The target was a thioredoxin family protein from Parabasalia, possibly a single domain of it, and the binder was a 126-residue nanobody.

Target sequence: MEHPVNLSLFNGTFDELSNVVGGANGLVVTVFGAHWCPPCKRYAEALPSIAIEYPKVTFLQINADESVELVQHYGIFSIPHTKFLKAGQGNQIQELAAITGFDLSQIKTKIQQYGN

Starting nanobody: EVQLQASGGGLVQAGGSLRLSCAASGRTSRIAAMAWFRQAPGKEREFVTAIIGSNGETSYTDSVKGRFTISRDNAKNTVYLEMNSLKPEDTAVYYCATARVLVDGIIDNEEAYKYWGQGTQVTVSS

A model of the two together, with the target as the first chain:
């Protein structure tokens, strides 16, 4: 079973993230986590179903241990961490919301709020 | 990318005091927490205390509250553990560790601490 086409691992730079968000036609959801983090594992297990449910939303999984410069850029001190992003002017990223922790109900509420 | 140097251990009689130091070097910006863990002979490593990098909040395991104090010198990227009223039960190898991110903000979760010092022996004689 292929994982959903709108869900992928992202291991690029901030400039590359700006390009992904700038090229998206809607909401981009970034999920910062790590394989050793139990709530992050639960989030990762839920993500494919979420991505199937919201096929117009782009989901990017970001490894906090490997993407150190993104973690520092966004000042992330706690995982899992979810950011809700859209394209702004000039290939800039507009942050619509952020959630700390894995709360599926809250995450889906934000996707519904910003996903169209 | 972070190196930790712990020092200050030794042999002390019950009721005595010791001060441990842990100096961090390397990529030390934006560390979420610095902590002390300890491992007694034949036991699993356990959380002792930690300090949050951003705001200086502290946490202590119950058995050391009132006796141990963690502090930080941000200019030197160094944390200290002042250990007073030492008991034979405090005998252990003490490890300092850092976490760049925490899990759900939980400071005593050992898995979040990815960078560890070598440890320093504390022995408390009765």
């Amino acid at each position: 079973m292929e994982h959903p086409v709108n869900l992928s691992l992202f291991n690029g730079t901030f400039d590359e993230l700006s390009n992904v968000v700038g090229g998206a036609n809607g909401l981009v959801v970034t999920v910062f986590g790590a394989h050793w983090c139990p709530p992050c594992k639960r989030y990762a297990e839920a993500l494919p179903s979420i991505a199937i449910e919201y096929p117009k939303v782009t989901f990017l999984q970001i490894n906090a241990d490997e993407s150190v410069e993104l973690v520092q850029h966004y000042g992330i001190f706690s995982i899992p961490h979810t950011k809700f992003l859209k394209a702004g002017q000039g290939n800039q990223i507009q942050e619509l919301a952020a959630i700390t922790g894995f709360d599926l109900s809250q995450i889906k509420t934000k996707i519904q709020q910003y996903g169209n | 990318e972070v190196q930790l140097q712990a020092s200050g251990g030794g042999l002390v009689q019950a009721g005595g005091s010791l001060r441990l130091s842990c100096a961090a070097s390397g990529r030390t910006s934006r560390i979420a927490a610095m902590a002390w863990f300890r491992q007694a002979p034949g036991k699993e490593r356990e959380f002792v205390t930690a300090i949050i990098g951003s705001n200086g909040e502290t946490s202590y395991t119950d058995s050391v509250k009132g006796r141990f104090t963690i502090s930080r010198d941000n200019a030197k990227n160094t944390v200290y553990l002042e250990m007073n009223s030492l008991k034979p039960e405090d005998t252990a190898v003490y490890y300092c560790a850092t976490a760049r991110v925490l899990v759900d903000g939980i400071i005593d979760n050992e898995e979040a601490y990815k960078y560890w010092g070598q440890g320093t022996q504390v022995t408390v004689s009765s």

The site took in target loops around W36, D65 and G75 to P80, helical residues including P39, V68 and Q72, and the strand residue T100. Every structure and binding outcome here was predicted by computer, and none was measured. Numbering runs sequentially along each chain, without an antibody scheme. Throughout, mutated residues are the nanobody's, and the residues they touch are the target's.

We began with R27→Q, R30→N, L102→S and D104→I. In CDR1, R27 grazed V68 and E69, while R30 lay against Q72 and F77, hydrogen-bonding to Q72's backbone. In CDR3, L102 paired backbones with F77 and I79, and D104 with I79. The binder ended up with weaker predicted binding, so the starting nanobody remained our working design. S102 kept its pairing, but the hydrogen bonds at 30 and 104 vanished, a plausible cost.

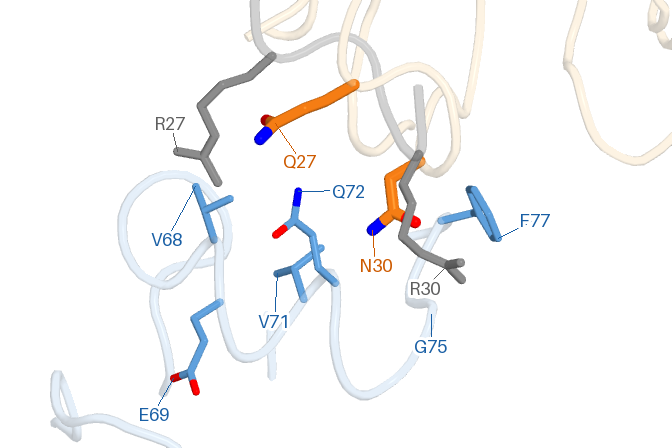
R30→N and R27→Q near target V68, Q72 and F77, with old side chains gray, new ones orange and target residues blue. These views use one predicted model apiece and draw its polar contacts as dashes; only those that persist from model to model count as bonds in the text.

Round two tried R27→T alone, replacing that glancing arginine. It seemed to leave predicted affinity where it was, and was not kept. Threonine merely brushed Q72, suggesting this position contributed little.

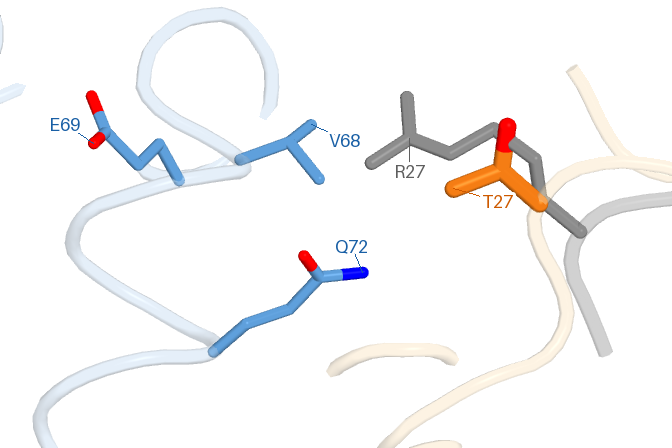
R27→T near target V68, E69 and Q72.

Round three combined R27→D, R30→A, A32→V and L102→F, with A32 originally resting on F77. The set was expected to weaken binding and was dropped. V32 and F102 preserved the old contacts, but D27 made none and A30 reached only V68, so losing arginine's hold on Q72 and F77 may have mattered.

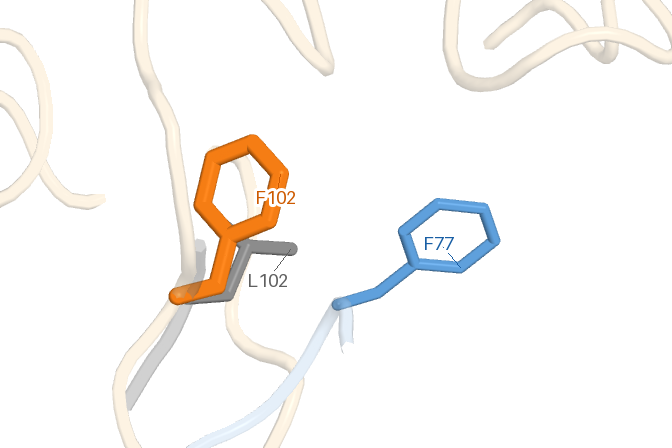
L102→F beside target F77.

Next came I31→W, A32→W, L102→I and A112→V. I31 had skimmed F77, and A112 lay on W36. The computed verdict was unfavorable, and we moved on. Although I102 added packing on F77 and S78, W32 lost F77 and the binder's R30 lost Q72. Perhaps the tryptophans were too bulky for CDR1.

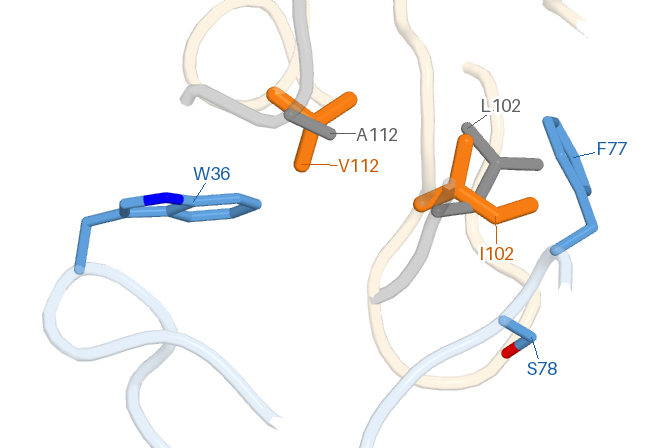
L102→I and A112→V with target W36, F77 and S78.

Round five made S29→G, V101→A, L102→I and A112→I. S29 had grazed Q72, while V101 nestled against W36, F77 and I79. Together, these strongly disfavored predicted binding and were discarded. No reliable pose emerged, though trimming valine could have left that hydrophobic patch underfilled.

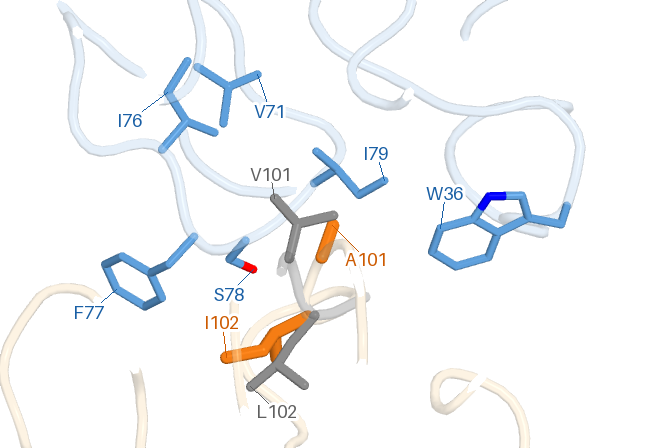
V101→A and L102→I with target W36, F77 and I79.

Round six brought S29→G, R30→W, A32→P and R100→D. The binder's R100 had lightly touched V68, Q72, I76 and F77. In the modelled complex, this variant sharply reduced affinity and was set aside. Its placement was too uncertain for contacts to explain why.

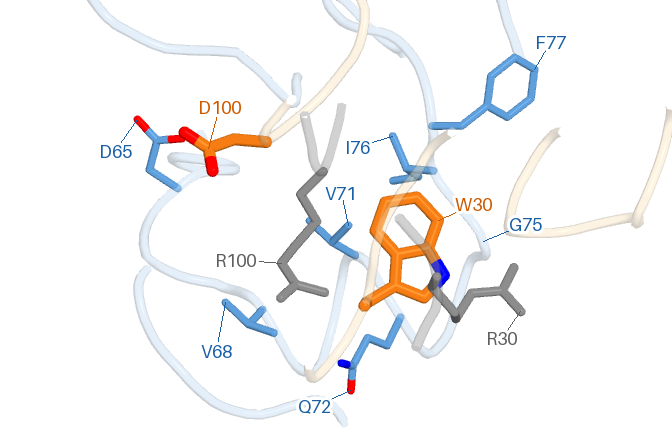
R30→W and R100→D near target D65, Q72 and F77.

Then came D104→T, where aspartate had offered just its backbone pairing with I79. The binder ended up with better predicted binding, and this became the working design. Threonine kept the pairing, added hydrogen bonds to S78 and the I79 backbone, and packed against the target's T100 and G101. Its hydroxyl and methyl probably suited this partly polar spot better than a charged carboxylate.

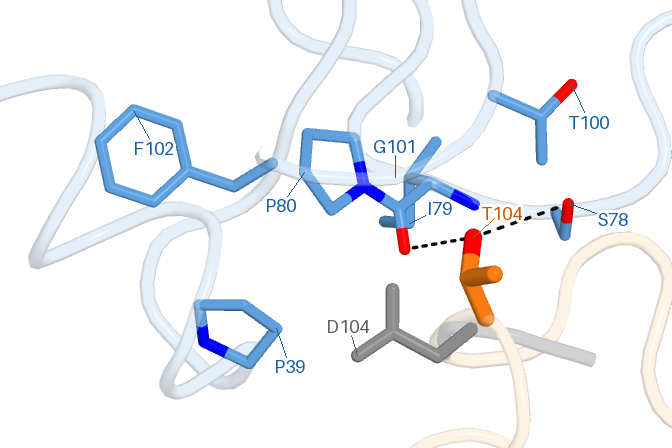
D104→T with target S78, I79, T100 and G101.

Round eight tried I31→L, V101→F, T104→D and N109→D. I31 skimmed F77, V101 now packed on F77 and I79, T104 held its new contacts, and N109 brushed W36 and P38. Predicted affinity came out lower, so the working design stood. F101 reached further, to A64, V71 and I76, but giving up threonine's contacts and CDR1's hydrogen bonds to Q72 probably outweighed that.

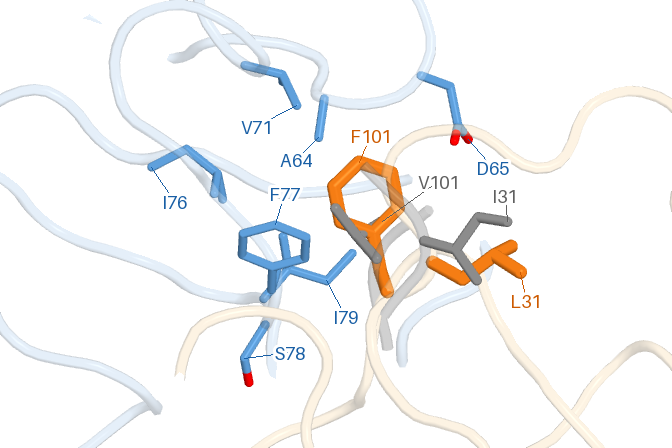
V101→F and I31→L near target A64, V71, I76 and F77.

Round nine tested S54→R, at a CDR2 position without steady target contact. It was expected to weaken binding greatly and was not adopted. Arginine found no partner either, and the binder's R30 lost its bond to Q72's backbone. The contacts hardly explained so large a drop.

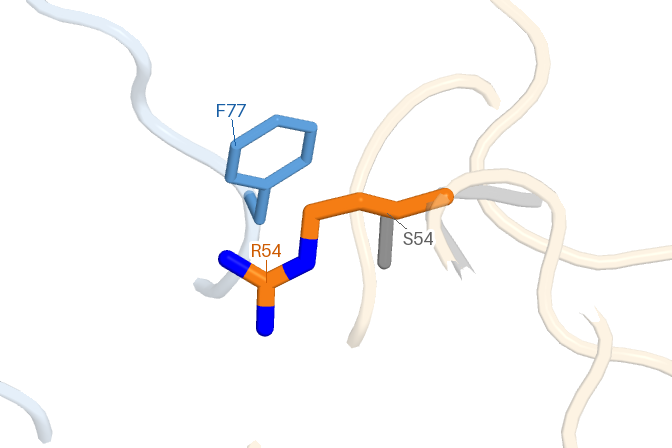
S54→R near target F77, with the old binder laid onto the new pose.

Round ten joined R30→N, R100→K, L102→P and V103→Y. Three sat along the target's F77 stretch, while V103 packed on W36, C37 and P39. The prediction was strongly unfavorable, and the set was dropped. There was no trustworthy pose, but proline lacks an amide hydrogen and could have broken the backbone pairing at 102.

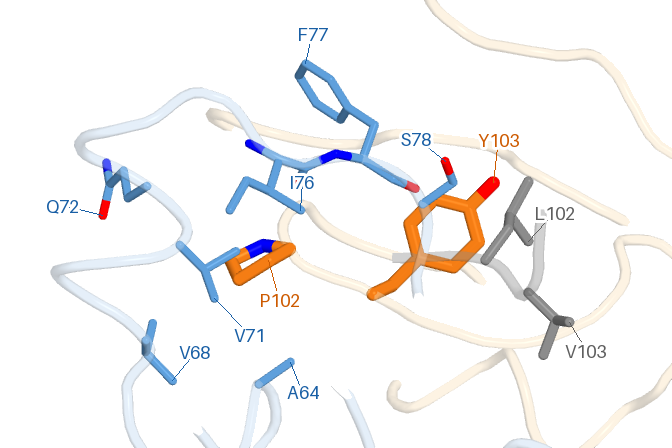
V103→Y and L102→P, laid onto the earlier design's pose, with target I76, F77 and S78.

Round eleven made R30→K, V101→R, L102→V and N109→H, again altering residues facing Q72, F77, I79 and W36. As a group, they heavily disfavored computed binding and were discarded. The complex could not be confidently modelled; a charge at 101, against hydrophobic side chains, was one suspect.

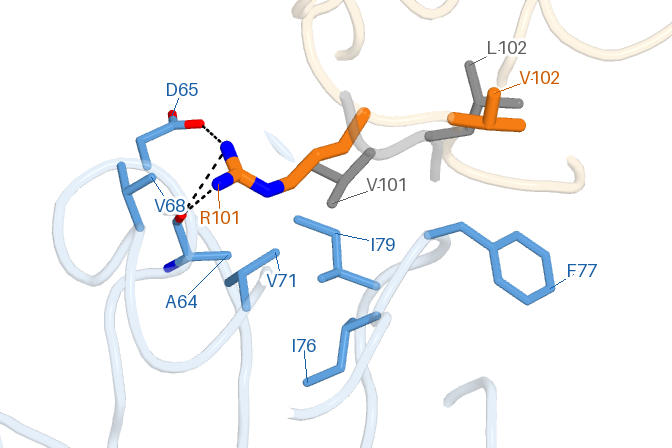
V101→R and L102→V near target I76, F77 and I79.

Round twelve combined R30→G, V101→T, L102→I and E111→D. E111 had lain against W36 since round seven, and the others lined F77. This variant reduced modelled affinity and was not kept. D111 still met W36, but G30 only skimmed Q72 and F77, and the more polar T101 lost I79. Thinner packing was a likely cause.

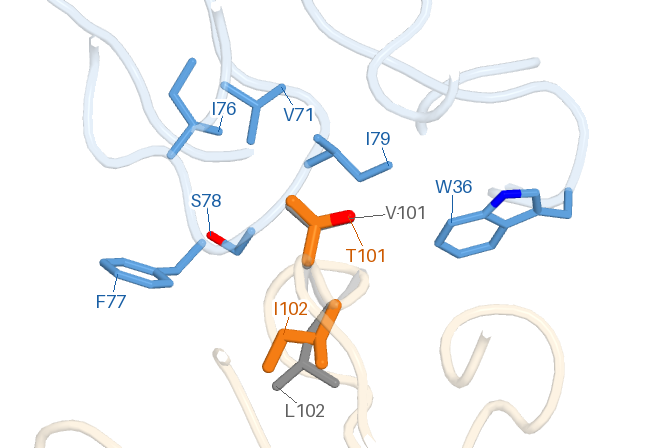
V101→T and L102→I with target W36, F77 and I79.

Next, A32→F alone enlarged the alanine resting on F77. Predicted binding ended up far worse, so alanine stayed. No dependable pose was found. Since valine had kept this contact and tryptophan had lost it, there was probably no room for a ring.

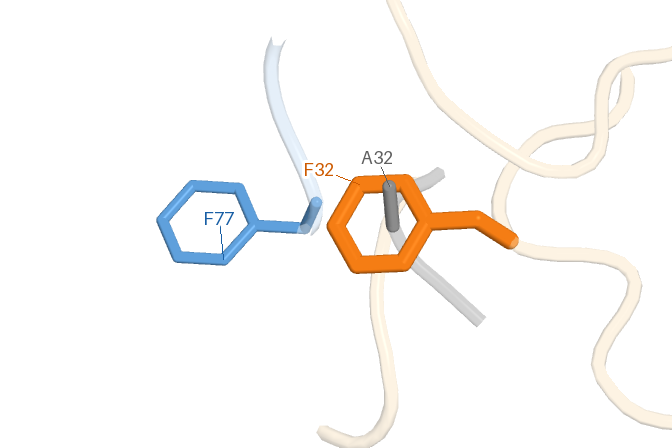
A32→F beside target F77.

Round fourteen made R30→H, I31→L, G53→L and S54→R. R30 held Q72 and F77, I31 grazed F77, and neither CDR2 residue had steady contact. The set appeared to raise predicted affinity, and all four mutations entered the working design. H30 packed against V71, Q72, G75, I76 and F77 and hydrogen-bonded to I76's backbone, as a compact polar ring can. The binder's S29 bonded to Q72, and R54 now lay on F77. Histidine looked important, but no mutation could be credited separately, and S54→R alone had fared badly.

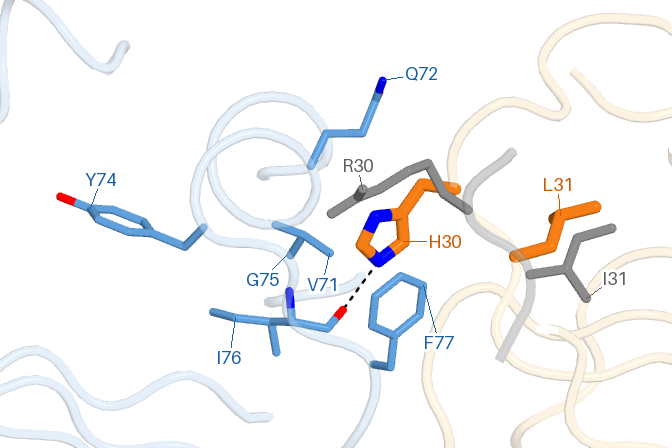
R30→H and I31→L with target V71, Q72, I76 and F77.

Round fifteen tried V101→M, V103→Y, T104→A and E111→R. The valines and E111 all touched W36, while T104 bonded to S78 and I79. These were expected to weaken binding severely and were left behind. With no credible pose, I could only suspect crowding near W36 and the missing threonine hydroxyl.

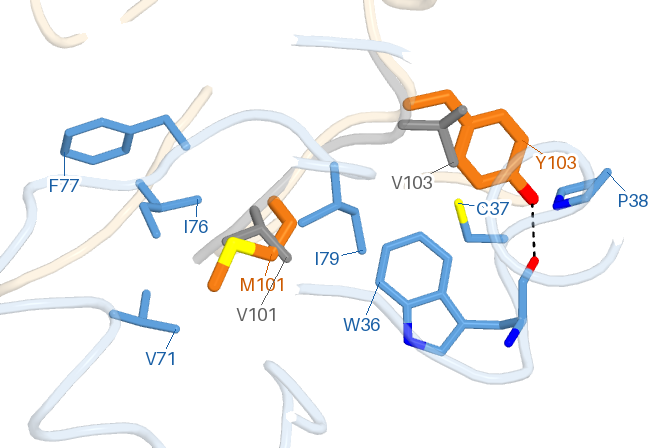
V101→M and V103→Y near target W36, C37 and F77.

Round sixteen brought H30→R, R54→P, V101→F and K114→R. H30, R54 and V101 surrounded F77, while K114 lay on W36 and formed a salt bridge with D65. The computed call was strongly unfavorable, and the working design stood. R30 only brushed V71 and I76, F101 gained neighbors but left W36, and R114 lost the salt bridge. These losses probably added up.

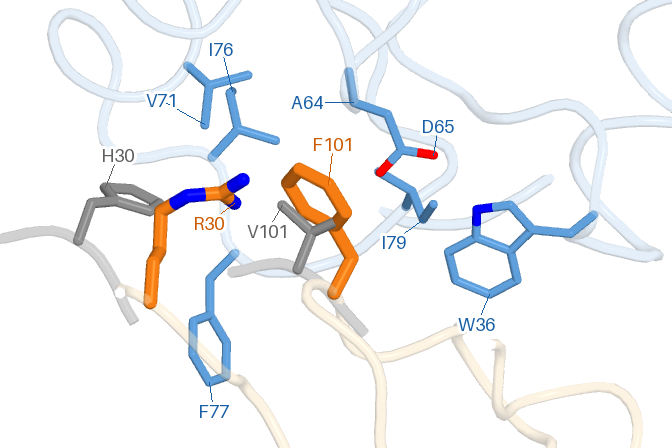
V101→F and H30→R with target W36, V71, I76 and F77.

Round seventeen made H30→S, N55→D, V101→F and T104→G. N55 had no steady partner, whereas the others gripped the target's G75 to I79 stretch. Taken together, they disfavored predicted binding and were dropped. S30 scarcely reached Q72, G104 kept only its backbone pairing, and F101 again left W36. The smaller residues at 30 and 104 likely surrendered too much.

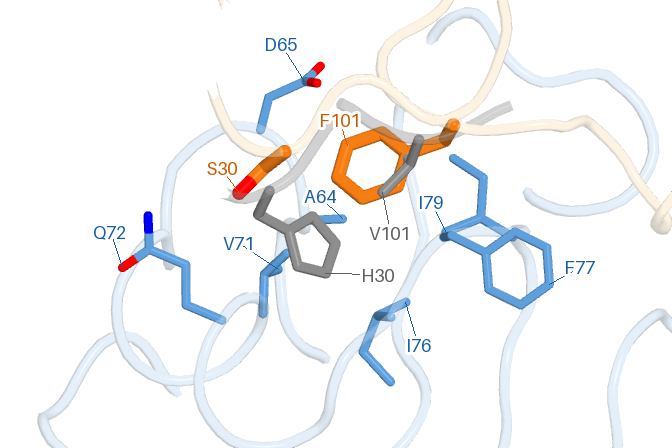
V101→F and H30→S with target V71, Q72, I76 and F77.

The best design was therefore round fourteen's, carrying R30→H, I31→L, G53→L, S54→R and D104→T. It was predicted to bind far better than the starting nanobody, with a confidently modelled interface.

Final nanobody: EVQLQASGGGLVQAGGSLRLSCAASGRTSHLAAMAWFRQAPGKEREFVTAIILRNGETSYTDSVKGRFTISRDNAKNTVYLEMNSLKPEDTAVYYCATARVLVTGIIDNEEAYKYWGQGTQVTVSS

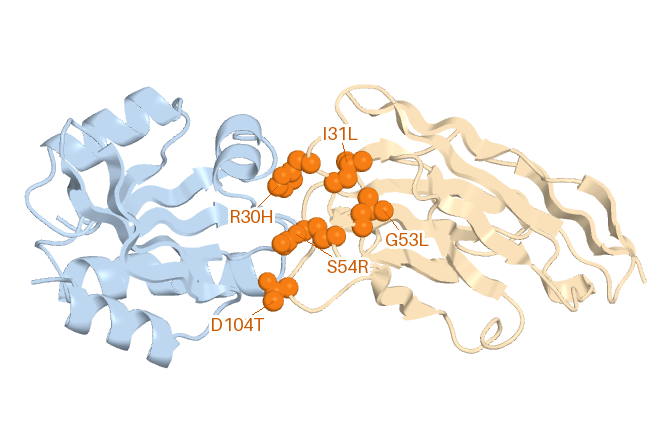
The final complex, with the target pale blue, the binder pale orange and side chains differing from the start as orange spheres.

So what did this target want? The predictions favored a CDR3 that paired its backbone with the target's F77 and I79 through binder positions 102 and 104, with threonine at 104 adding both hydrogen bonds and packing. They favored valines at 101 and 103 on the hydrophobic surface around the target's W36, and a small residue at 32 against F77. The best design also placed histidine at 30 by the target's I76 and lysine at 114 by D65, though neither was tested alone.

The clearest things to avoid were an aromatic ring at 32 and arginine at 54 without its accompanying mutations. Proline at 102, tyrosine at 103 and every replacement at 101 also appeared only in variants predicted to bind worse, though always alongside other changes.